# A minibinder for an anti-sigma factor antagonist, mutation by mutation

Let's begin with the surface that the binder covered. On our target, an anti-sigma factor antagonist from Spirochaetota, it was a mostly helical patch with a loop alongside, mixing hydrophobic side chains with glycines, serines and charged residues.

Here is the target: MDNINIAKDVRPGCVLLTVTGAVSSYTYGEFESRVHGALKENHVVLDLSGVTAMSSSGLGVLISAYDEGLKYQRRLCILNPSESVRRAIELTGFSEMFTVIKSLDELD

And here is the starting 90-residue binder, which faced it with helices 3 and 4: PSEKERELRRLIREAKEAAAKIKDGEAERRLYELVLAPDPDALLELMSRVYASDIRFLDSKGRPVKKSDVLVRLFSLAMKIQRVKEEIAQ

Folding the sequences together gives this model.
Amino acid sequence: MDNINIAKDVRPGCVLLTVTGAVSSYTYGEFESRVHGALKENHVVLDLSGVTAMSSSGLGVLISAYDEGLKYQRRLCILNPSESVRRAIELTGFSEMFTVIKSLDELD
Amino acid sequence: PSEKERELRRLIREAKEAAAKIKDGEAERRLYELVLAPDPDALLELMSRVYASDIRFLDSKGRPVKKSDVLVRLFSLAMKIQRVKEEIAQ
Repeated sequence: MDNINIAKDVRPGCVLLTVTGAVSSYTYGEFESRVHGALKENHVVLDLSGVTAMSSSGLGVLISAYDEGLKYQRRLCILNPSESVRRAIELTGFSEMFTVIKSLDELD
Repeated sequence: PSEKERELRRLIREAKEAAAKIKDGEAERRLYELVLAPDPDALLELMSRVYASDIRFLDSKGRPVKKSDVLVRLFSLAMKIQRVKEEIAQ
């Protein structure tokens, strides 16, 4: 059984979500709910360094969250994606839409 | 019709409008079909191929639009349509 843990840190100017575990066909619903919920509050930073697997459903959540963020004029940034996440994003062929950062210092 | 059924009809109309910007009849049709009956792996694969192609994406006035804007919109609609269908089935 795949497990996911999502920790929330409300910061000045954004909400930081730290995701640990697999974003799979079993867990993507929780991932989607937490990301969309955070976008209703502020700009969102997703720390995906602890993500062990990223399914097409999980990529779908990232894509839909990016699109939804445009409605609120809010950004979705990916902080320190793991190797699994980086490979999944690169395979899409249109990864340039995502803002990927190495540290929170890159946010302005 | 219920609130969820009206939402589903709206989402489908939006998908049709977005797909119409893809100026290749086969790509337009196939992407629209995959949005209505989503298979995330198949949809993502086709979107990647269409993105990499030289298929033109134009608005109703014939002006170029960003491929990524249209394709992202279609994928987002597919996820919403799937969610609404599941809610109706419950």

Every structure and binding change you'll hear about was computed, and none was checked by experiment.

## Alanine in place of Val72

The predicted outcome of alanine in place of Val72, on helix 4, was improved binding. Valine had rested against the target's Ile63, Asp67 and Met97; alanine sat against Tyr66 and Met97, and binder Asp69 gained a hydrogen bond to that tyrosine. Perhaps the smaller side chain let the helix settle better. This design became the current lead.

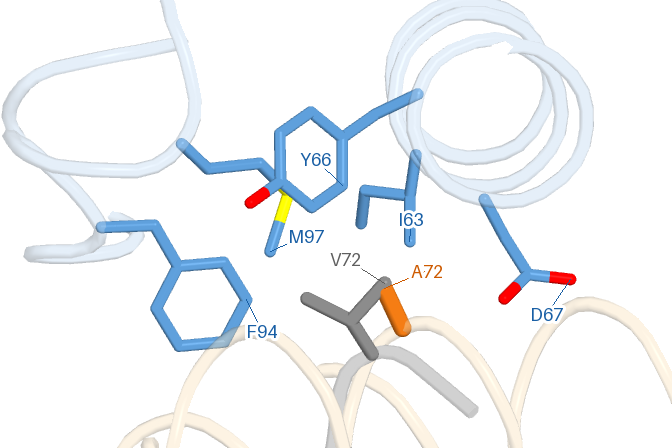
Alanine (orange) in place of Val72 (gray), with target Ile63, Tyr66, Asp67 and Met97 in blue. Only one of the repeated predictions is pictured each time, with dashes for its possible hydrogen bonds; only those that persist from model to model count as bonds in the text.

## Serine in place of Asp69

With serine in place of Asp69, predicted binding deteriorated. Besides bonding to target Tyr66, aspartate had leaned on Leu70, whereas serine only grazed the tyrosine. It was probably too short to cover that spot.

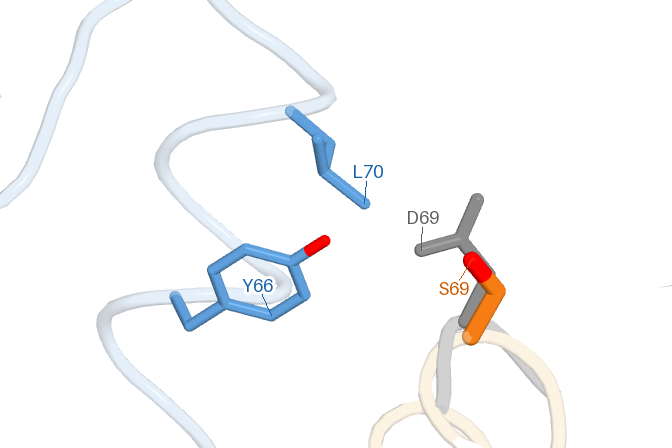
Serine in place of Asp69, beside target Tyr66 and Leu70.

## Asparagine in place of Asp41, serine in place of Leu44, phenylalanine in place of Met47

The computed binding outlook for these helix 3 mutations was strongly negative. Asparagine lost a faint contact with target Ser56, serine brushed Thr92 where leucine had brushed Ile63, and phenylalanine met Phe94 as methionine had. Such small shifts didn't explain the loss.

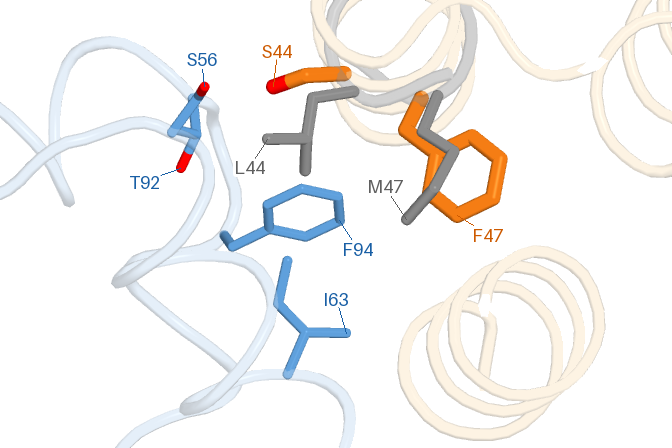
Phenylalanine in place of Met47 and serine in place of Leu44, with target Ser56, Ile63, Thr92 and Phe94.

## Leucine in place of Ala72

The binder with leucine in place of Ala72 was predicted to be a far weaker hit than the current lead. Alanine had fitted against target Tyr66 and Met97, but this design couldn't be placed reliably. Presumably leucine needed more room than the site offered.

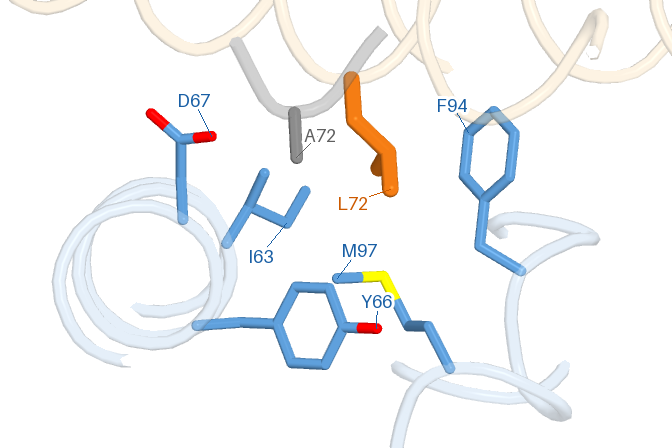
Leucine in place of Ala72, with target Ile63, Tyr66, Asp67 and Met97.

## Phenylalanine in place of Leu44, isoleucine in place of Tyr51, glutamate in place of Asp69

Together, these mutations were expected to lower affinity sharply. Phenylalanine reached target Ser56, Leu59, Ile63 and Thr92, far more than leucine had, and isoleucine kept tyrosine's contact with Phe94. Glutamate, however, let go of target Tyr66 and Leu70, and binder Ala72 also left that tyrosine. No single mutation could be blamed.

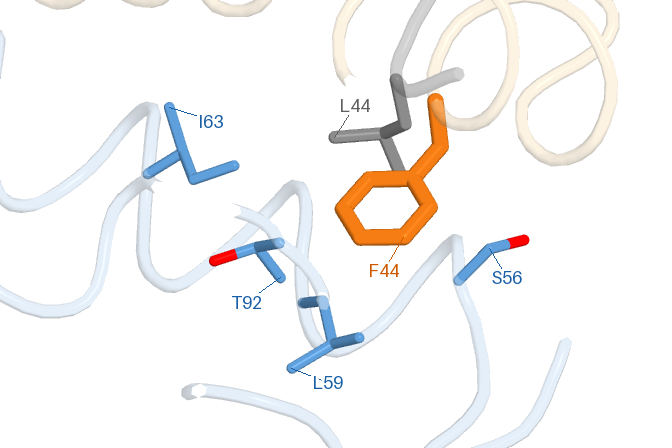
Phenylalanine in place of Leu44, with target Ser56, Leu59, Ile63 and Thr92.

## Glutamine in place of Ser48, asparagine in place of Ala72, histidine in place of Phe75

Against the current lead, this trio was modelled as far weaker, with no dependable bound arrangement. Serine had hydrogen-bonded to the backbone of target Thr92, alanine had met Tyr66 and Met97, and phenylalanine had covered Gly60 and Ile63. Crowding or burial of polar groups may have hurt, but the effects couldn't be separated.

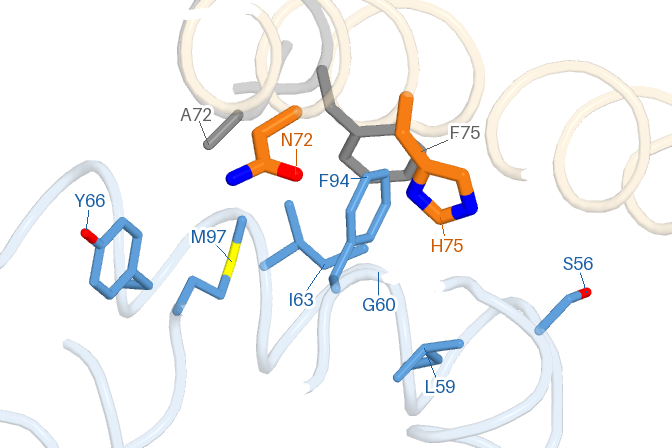
Asparagine in place of Ala72 and histidine in place of Phe75, with target Gly60, Ile63, Tyr66 and Met97.

## Phenylalanine in place of Pro40

The computed result of phenylalanine in place of Pro40 was better engagement. In the current lead, this helix 3 proline had made no lasting contact. The aromatic ring lay on target Ser57, while binder Leu44 gained target Leu59 and binder Met79 gained target Tyr28 and Val61, suggesting that both helices sat more snugly. This design took over as the current lead.

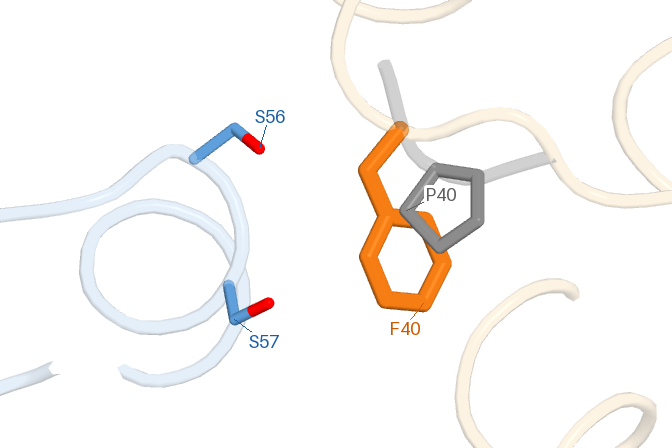
Phenylalanine in place of Pro40, beside target Ser56 and Ser57.

## Tryptophan in place of Phe40

With tryptophan in place of Phe40, predicted binding stayed about the same. The ring's contact moved from target Ser57 to Ser56. Binder Lys80 gained a salt bridge to target Glu68, while binder Gln82 lost a hydrogen bond to target Tyr28, possibly an even trade. Phenylalanine stayed.

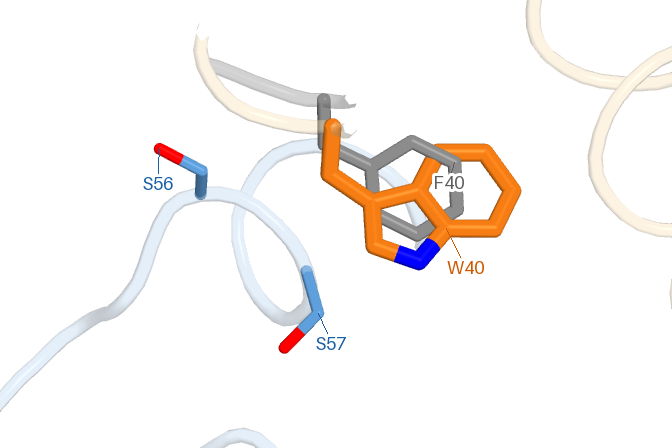
Tryptophan in place of Phe40, beside target Ser56 and Ser57.

## Glutamine in place of Ser76

For glutamine in place of Ser76, on helix 4, the modelled outlook was very poor. Glutamine kept serine's contacts with target Ser64 and Asp67 and even added a hydrogen bond to Glu68. But binder Phe40, Met79 and Gln82 lost target Ser57, Val61 and Tyr28, respectively. The new bond may have come at the expense of the wider fit.

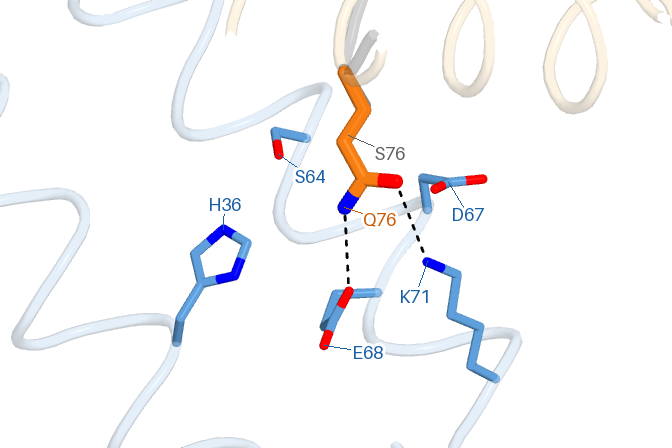
Glutamine in place of Ser76, with target Ser64, Asp67 and Glu68.

## Alanine in place of Leu71

Alanine in place of Leu71 gave a weaker predicted hit than the current lead. Leucine had only skimmed target Phe94, and alanine skimmed Ile63 and Met97. Nearby, binder Ser68 and Asp69 lost target Glu96 and Leu70, respectively, so leucine may have helped position its neighbours.

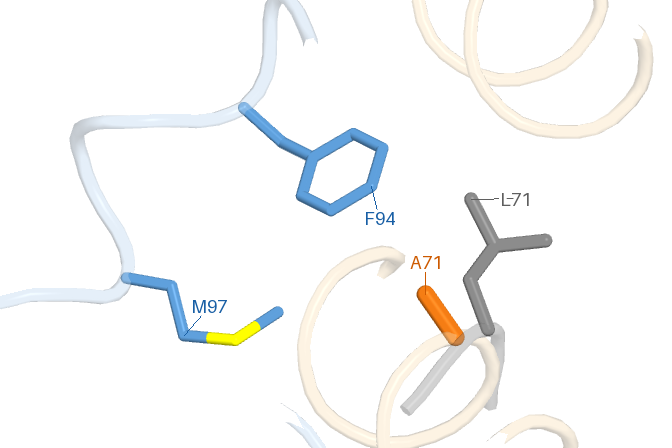
Alanine in place of Leu71, with target Phe94 and Met97.

## Valine in place of Met79

Valine in place of Met79 was expected to cut affinity greatly. Methionine had stretched from helix 4 across target Tyr28, Gly60 and Val61; valine scarcely touched Glu32 and Ser64. The short, branched side chain apparently lacked the reach.

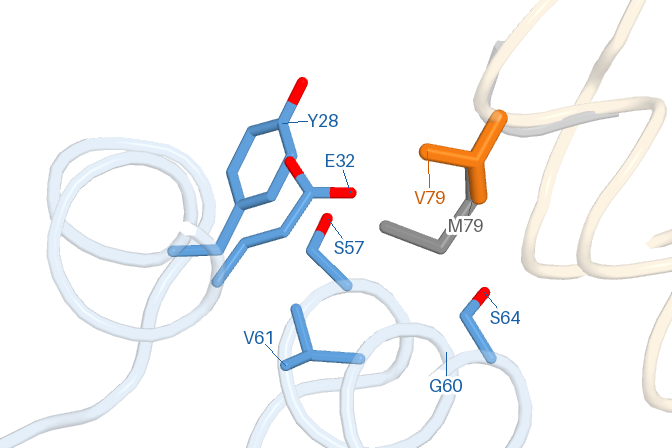
Valine in place of Met79, with target Tyr28, Glu32, Gly60, Val61 and Ser64.

## Methionine in place of Phe75

Compared with the current lead, methionine in place of Phe75 was computed to bind far more strongly. Both side chains covered target Gly60 and Ile63, and changes elsewhere were mixed, so the contacts offered little explanation. A flexible chain may have followed the target's helix better than a rigid ring. This became the current lead.

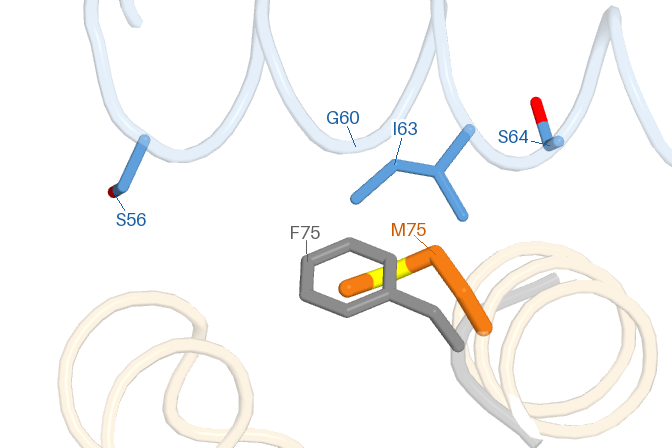
Methionine in place of Phe75, with target Gly60 and Ile63.

## Isoleucine in place of Phe40, leucine in place of Ser68, tyrosine in place of Ser76

The predicted outcome of this combination was an improvement. Isoleucine kept target Ser56 but released Ser57. Leucine nestled against target Phe94, Glu96 and Met97, where serine had hardly reached Tyr66 and Met97. Tyrosine lay on target Ser64 and Asp67, without the hydrogen bond serine had made to the latter. Leucine's hydrophobic packing plausibly helped, though it was never tested alone. All three passed into the current lead.

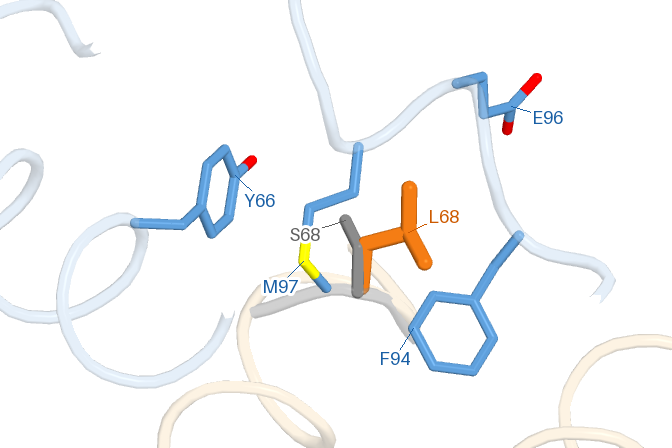
Leucine in place of Ser68, with target Tyr66, Phe94, Glu96 and Met97.

## Glutamate in place of Asp69

With glutamate in place of Asp69, now on its own, modelled binding was essentially unchanged. The hydrogen bond to target Tyr66 disappeared while contact with Leu70 remained, suggesting that the bond was dispensable. The current lead kept aspartate.

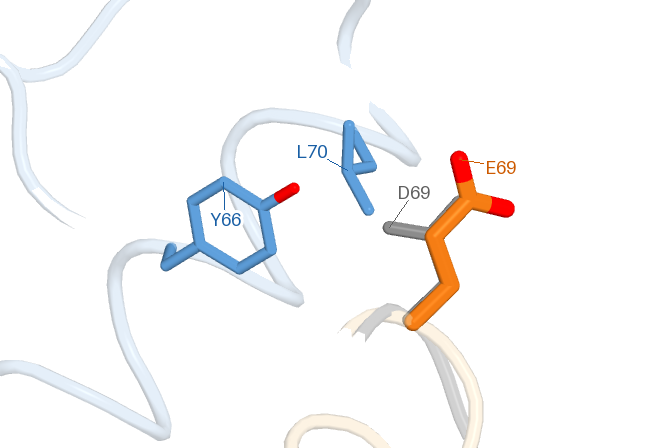
Glutamate in place of Asp69, beside target Tyr66 and Leu70.

## Tryptophan in place of Tyr51

The predicted binding outlook for tryptophan in place of Tyr51, on helix 3, was negative. Tyrosine had lain across target Gly93, Phe94 and Glu96, hydrogen-bonding to the glutamate. Tryptophan kept Phe94 and bonded to the Gly93 backbone, which apparently didn't make up for leaving Glu96.

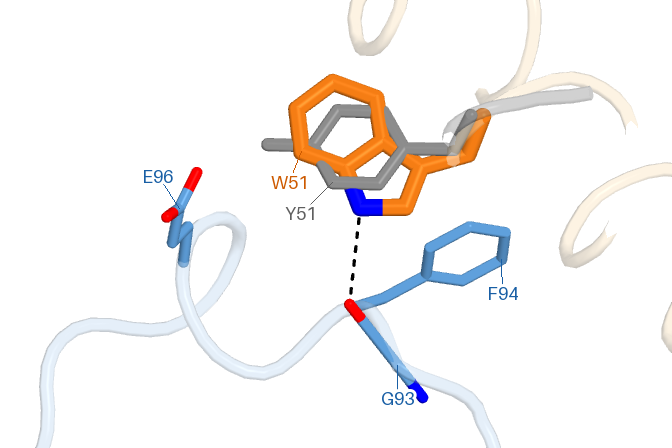
Tryptophan in place of Tyr51, with target Gly93, Phe94 and Glu96.

## Histidine in place of Asp69

The binder with histidine in place of Asp69 was predicted to be comparable to the current lead. Histidine rested on target Tyr66 and Leu70 without aspartate's hydrogen bond, so reach seemed to matter more than charge. Aspartate was retained.

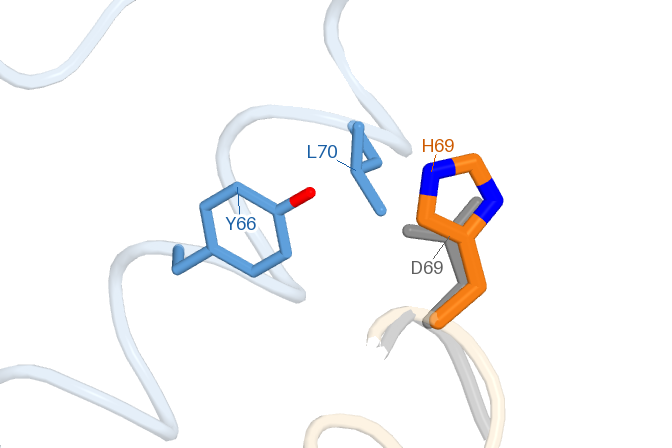
Histidine in place of Asp69, beside target Tyr66 and Leu70.

## What the predictions favored

The best design overall carried Ile40, Leu68, Ala72, Met75 and Tyr76, and was predicted to bind far better than the start.

Here is its sequence: PSEKERELRRLIREAKEAAAKIKDGEAERRLYELVLAPDIDALLELMSRVYASDIRFLDSKGRPVKKLDVLARLMYLAMKIQRVKEEIAQ

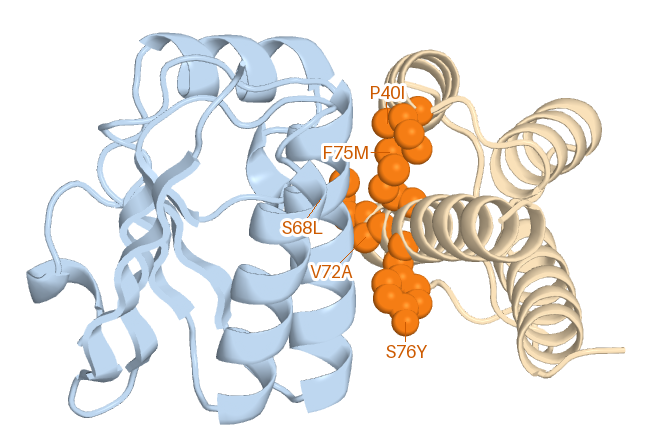
The whole final complex, with the target pale blue, the binder pale orange and side chains that differ from the start as orange spheres.

So what did this target want? On binder helix 4, the predictions favored a tiny side chain at 72, flexible methionine at 75 over target Gly60 and Ile63, and a long hydrophobic chain at 79. Position 69 accepted several residues that reached target Leu70. Leucine at 68 and tyrosine at 76 were supported only in combination with isoleucine at 40. Binder Arg73 and Arg83, never varied, formed salt bridges with target Asp67 and Glu32.

On helix 3, the predictions favored a sizeable hydrophobic residue at 40, near target Ser56 and Ser57, and tyrosine at 51 against the target's loop. They argued against bulk at 72, shortening at 69, 71 or 79, glutamine at 76 and tryptophan at 51. An extra hydrogen bond appeared to count for little unless the surrounding packing held.